User: My target is a death-on-curing family toxin from a type II toxin-antitoxin system of an Acidimicrobiia bacterium. How does my 64-residue minibinder sit on it?

Target: MASRYLTVVEVLAIHQALVDEFGVVSGVRDMGALESAVFRPQTGYYDDPIAEAAALMESLIKNHPFFDGNKRVGLAAADIHLRMNGWYIVGDPRSIADNIIELIEERRLDQMTLDDLLRETTEER

Starting design: MYRLVDIKKIKYDGKKYIVLKMEDEDDDDDDDDDESPDQISPSKYAILDKNGKVIGKIYIFLIL

Expert: Its strands lie across the target's helical surface around Val9, Ala13 and Ile14, while its tail reaches target Arg72, Leu75 and Ile101. All structures and outcomes here are computed predictions, not measurements.

User: Binder Gly56, in the fourth strand, grazes target Glu10. Is weaker binding predicted for Gly56 to Tyr?

Expert: Yes, much weaker binding is predicted. The mutant has no reliable pose, perhaps because a ring cannot fit where glycine sits.

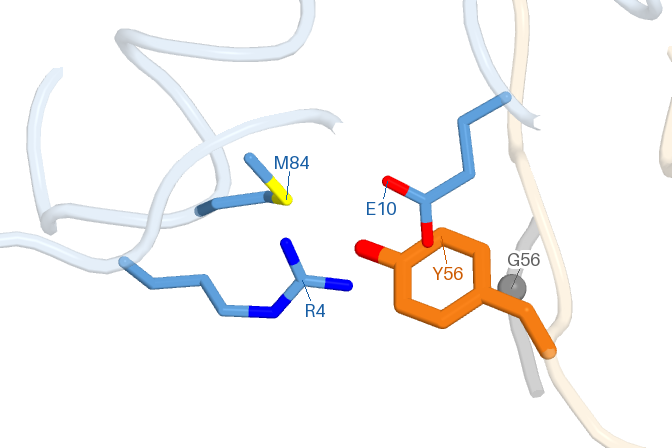
Gly56 to Tyr, with the old residue gray, the new one orange, and target Arg4, Glu10 and Met84 blue. These views use one predicted model apiece and draw its polar contacts as dashes; the text follows the consensus of the predictions, so the two can differ.

User: The binder's loop residue Ile60 rests on target Ile14. Does Ile60 to Thr hurt predicted binding?

Expert: Yes, it hurts predicted binding. Threonine meets target Ile80 instead, and its hydroxyl probably suits this greasy patch poorly.

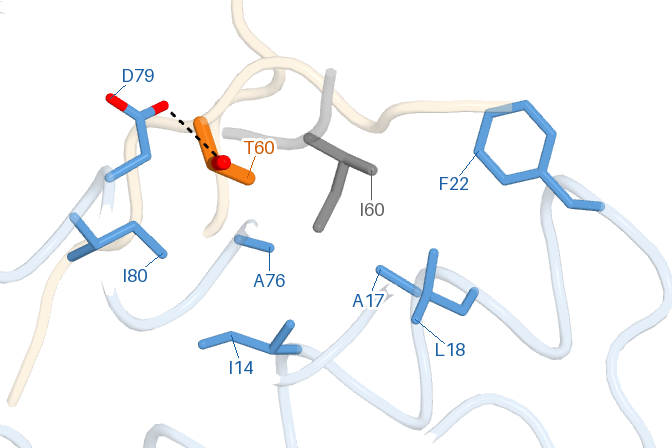
Ile60 to Thr, with target Ile14, Leu18 and Ile80.

User: Binder Ile63, in the tail, touches target Arg72 and Leu75. Is Ile63 to Val expected to let the binder engage more strongly?

Expert: Yes, stronger binding is predicted, and this becomes the working design. Valine lies against target Phe22, so the shorter side chain may let the tail settle differently.

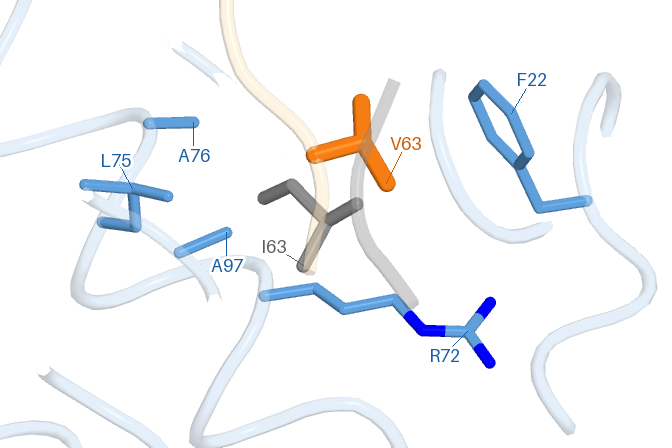
Ile63 to Val, with target Phe22, Arg72 and Leu75.

User: I need something at least as good as the working design. Its first-strand Lys8 contacts target Gln16 and Asp20. Does Lys8 to Leu clear that bar?

Expert: No, it is predicted to fall far short, with no dependable placement. Leucine is probably a poor partner for these polar neighbours.

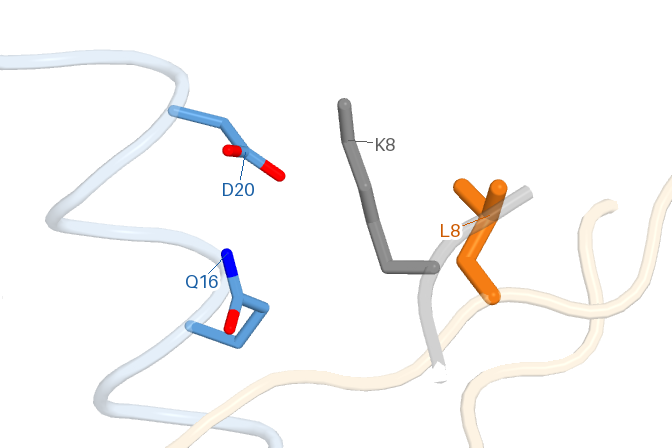
Lys8 to Leu, overlaid on the earlier pose, with target Gln16 and Asp20.

User: The binder's terminal Leu64 now touches target Lys71, Arg72, Leu75 and Ala97. Is Leu64 to Pro modelled as affinity-enhancing, affinity-reducing or affinity-neutral?

Expert: Affinity-reducing, by prediction. Proline only skims target Arg72 and Arg94. Binder Leu62 leaves target Leu75, Asp79 and Pro93 for Phe22, while binder Ile60 picks up target Ile14. The rigid ring likely redirects the tail.

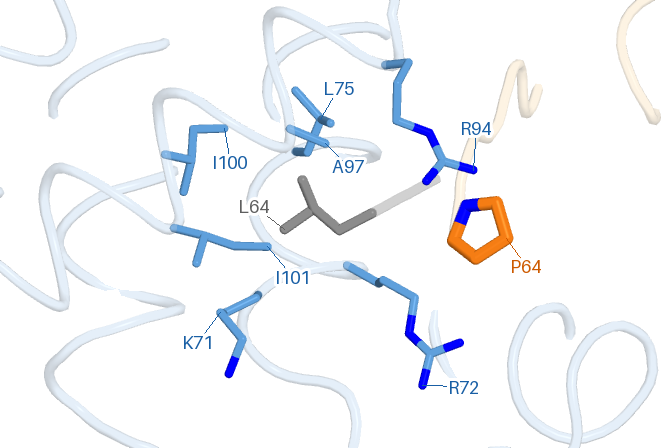
Leu64 to Pro, with target Lys71, Arg72, Leu75, Arg94 and Ala97.

User: Phe61, in the binder's tail, leans on target Arg83. Does Phe61 to Tyr strengthen or weaken the modelled complex?

Expert: It is expected to do neither, so Phe61 stays. Tyrosine keeps that contact, and binder Ile60 gains target Ile14. The extra hydroxyl seems to add little.

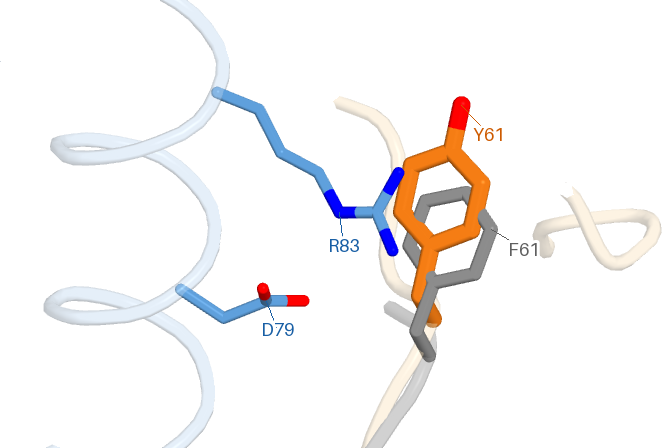
Phe61 to Tyr, with target Asp79 and Arg83.

User: Binder Ile10, in the first strand, covers target Val9, Leu12 and Ala13. Is the Ile10 to Leu mutant expected to bind less well than the working design?

Expert: No, comparable binding is expected, and Ile10 stays. Leucine still covers Leu12 and Ala13, which apparently suffices. Binder Asp6 also comes near the like-charged target Asp20.

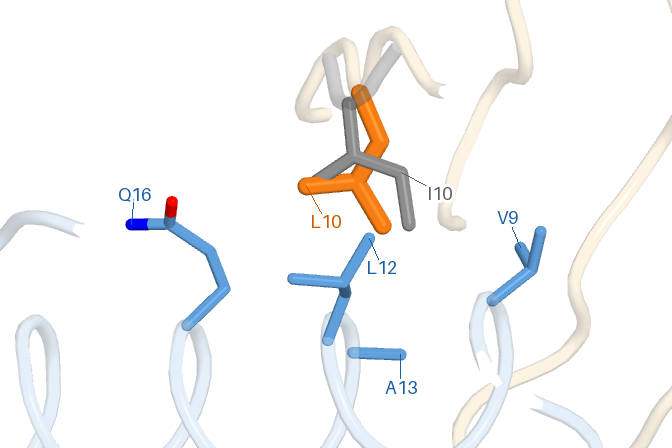
Ile10 to Leu, with target Val9, Leu12 and Ala13.

User: Binder Ile47, in the third strand, sits against target Glu10 and Ala13. Does Ile47 to Tyr hurt?

Expert: Yes, predicted binding suffers badly, and no convincing pose emerges. The sheet may lie too close to the helix here to admit tyrosine.

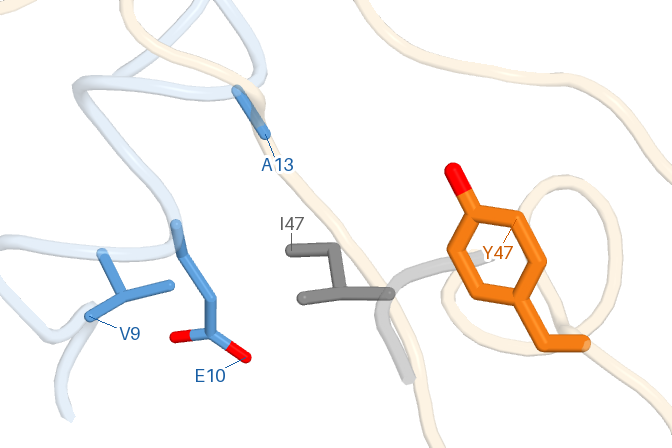
Ile47 to Tyr, overlaid on the earlier pose, with target Val9, Glu10 and Ala13.

User: Back at binder Lys8, beside target Gln16 and Asp20, will Lys8 to Asn give a stronger predicted hold?

Expert: No, the modelled hold is about as strong, so Lys8 stays. Asparagine touches only Gln16. Taken with the leucine mutant, this suggests that polarity matters more here than positive charge.

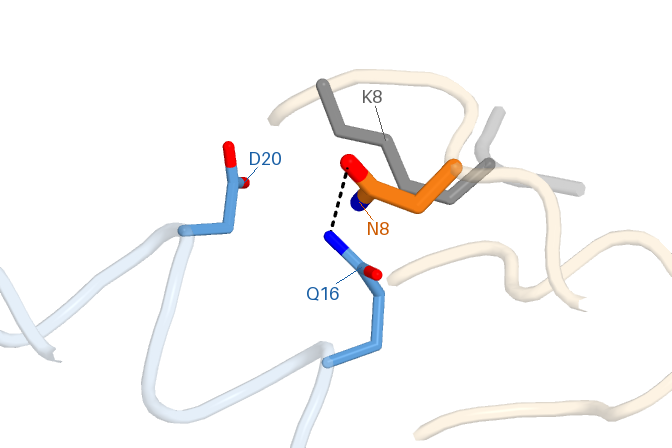
Lys8 to Asn, with target Gln16 and Asp20.

User: Leu62, in the binder's tail, nestles against target Leu75, Asp79 and Pro93. Does Leu62 to Lys at least match the working design?

Expert: No, predicted binding falls far below it. Lysine finds no lasting contact, binder Val63 loses target Phe22, and binder Leu64 loses target Ala97. A charge on this largely nonpolar patch probably unseats the tail.

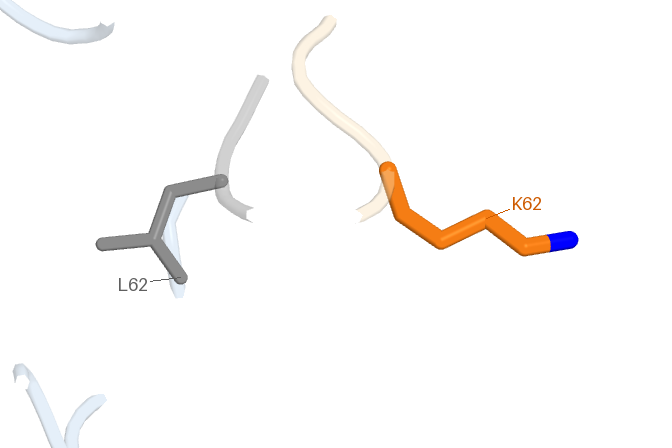
Leu62 to Lys, with the old binder overlaid on the new pose and no target residue close enough to draw.

User: Binder Ile58, in the fourth strand, contacts target Glu10, Ala13, Ile14 and Ile80. How would you categorise the effect of Ile58 to Phe on computed affinity?

Expert: As affinity-enhancing in the prediction, so it joins Val63 in the working design. The ring trades Glu10 for target Ala17 and keeps the rest. Binder Ile60 gains target Leu18, though binder Asp6 nears target Asp20. Phenylalanine plausibly fills this hydrophobic surface more completely.

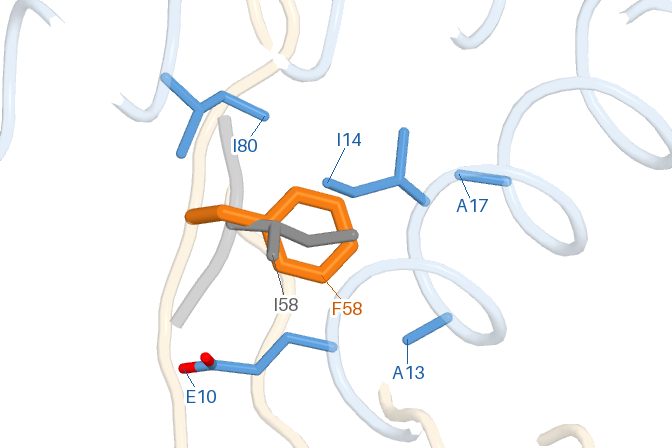
Ile58 to Phe, with target Ala13, Ile14, Ala17 and Ile80.

User: Binder Tyr12, in the first strand, touches target Val8, Val9, Leu12 and Met31 and hydrogen-bonds to Glu35. Does Tyr12 to Val strengthen or weaken the modelled complex?

Expert: It greatly weakens the predicted complex, leaving no trustworthy pose. Valine lacks the hydroxyl and is probably too short to span that patch.

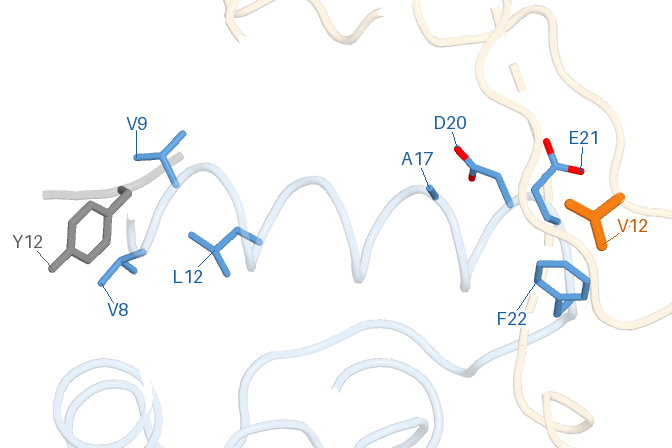
Tyr12 to Val, overlaid on the earlier pose, with target Val8, Val9 and Leu12.

User: Given those same tyrosine contacts, is weaker binding expected from Tyr12 to Thr?

Expert: Yes, far weaker binding is predicted. Threonine retains only target Leu12. Binder Asp13 approaches the like-charged target Glu35, and binder Tyr45 loses its hydrogen bond to target Glu21. A hydroxyl without the ring's reach appears insufficient.

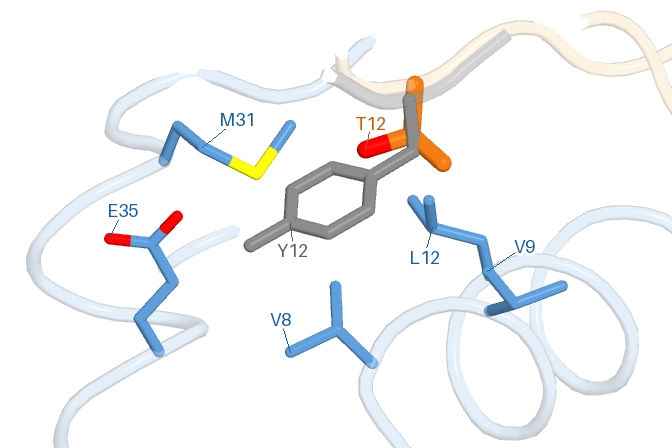
Tyr12 to Thr, with target Val8, Val9, Leu12, Met31 and Glu35.

User: Binder Lys11, in the first strand, just brushes target Leu12. Does Lys11 to Phe hurt predicted binding?

Expert: No, computed binding is essentially unchanged, and Lys11 stays. Phenylalanine makes the same glancing contact, suggesting that this position contributes little.

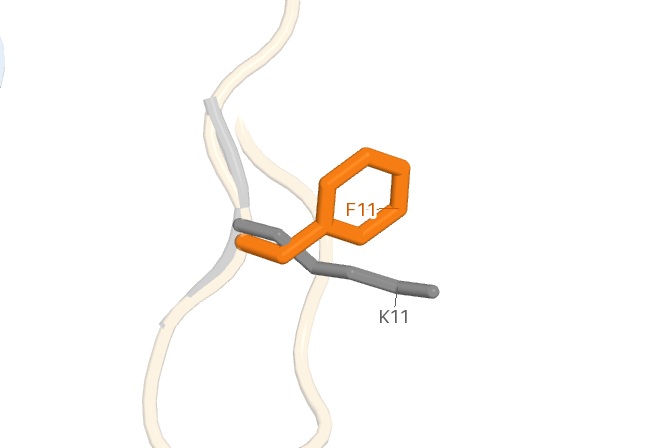
Lys11 to Phe, with no target residue close enough to draw.

User: Binder Phe61 still rests on target Arg83. Is Phe61 to Leu expected to let the binder engage more strongly?

Expert: Yes, far more strongly by prediction, and the working design takes it up. Leucine keeps the contact, while binder Tyr59 now lies against Arg83 and forms a backbone hydrogen bond with it. Binder Ile10 loses target Gln16. Since tyrosine at position 61 changes little, removing the ring may be what lets the loop draw closer.

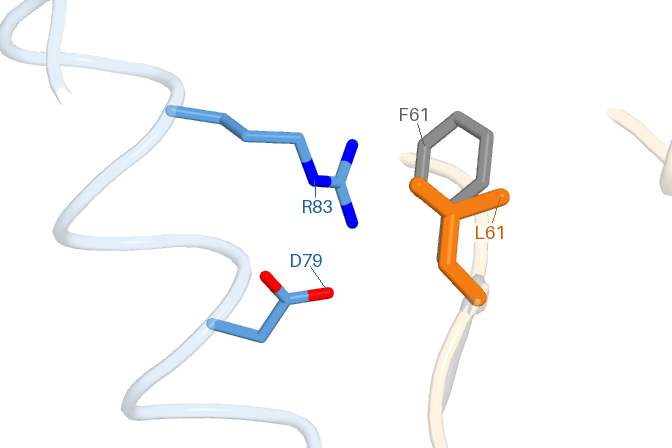
Phe61 to Leu, with target Asp79 and Arg83.

User: Asp38, in a binder loop, has no persistent target contact. Is Asp38 to Asn at least as good as the working design?

Expert: Yes, it is predicted to match it, though the mutation is not kept. Asparagine also makes no lasting contact, which likely explains the indifference.

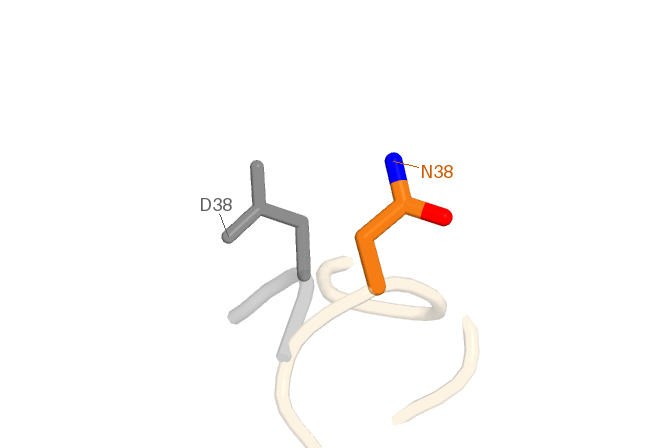
Asp38 to Asn, with no target residue near enough to show.

User: Which design comes out best?

Expert: The one combining Ile63 to Val, Ile58 to Phe and Phe61 to Leu. It has a confidently modelled interface and is predicted to bind far better than the start.

Final design: MYRLVDIKKIKYDGKKYIVLKMEDEDDDDDDDDDESPDQISPSKYAILDKNGKVIGKFYILLVL

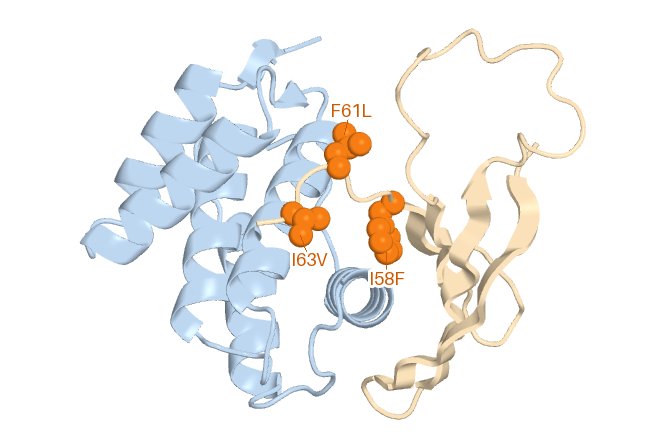
The whole final complex, with the target pale blue, the binder pale orange and the mutated side chains as orange spheres.

User: What does this target want from a binder?

Expert: The predictions favor a closely fitted hydrophobic sheet with polar edges. On the binder, that means Tyr12 reaching target Met31 and Glu35, Phe58 covering target Ile14 and Ile80, and aliphatic side chains at positions 10 and 47 over target Ala13. Position 8, beside target Gln16 and Asp20, does best with a polar residue, whether lysine or asparagine.

In the binder's tail, they favor aliphatic residues: Ile60, Leu61 against target Arg83, the compact Val63 at target Phe22, and Leu62 and Leu64 around target Leu75.

They disfavor tyrosine at binder positions 47 and 56, short side chains at 12, leucine at 8, threonine at 60, lysine at 62 and proline at 64. Size seems to need judging site by site, since adding a ring helps at 58 and removing one helps at 61.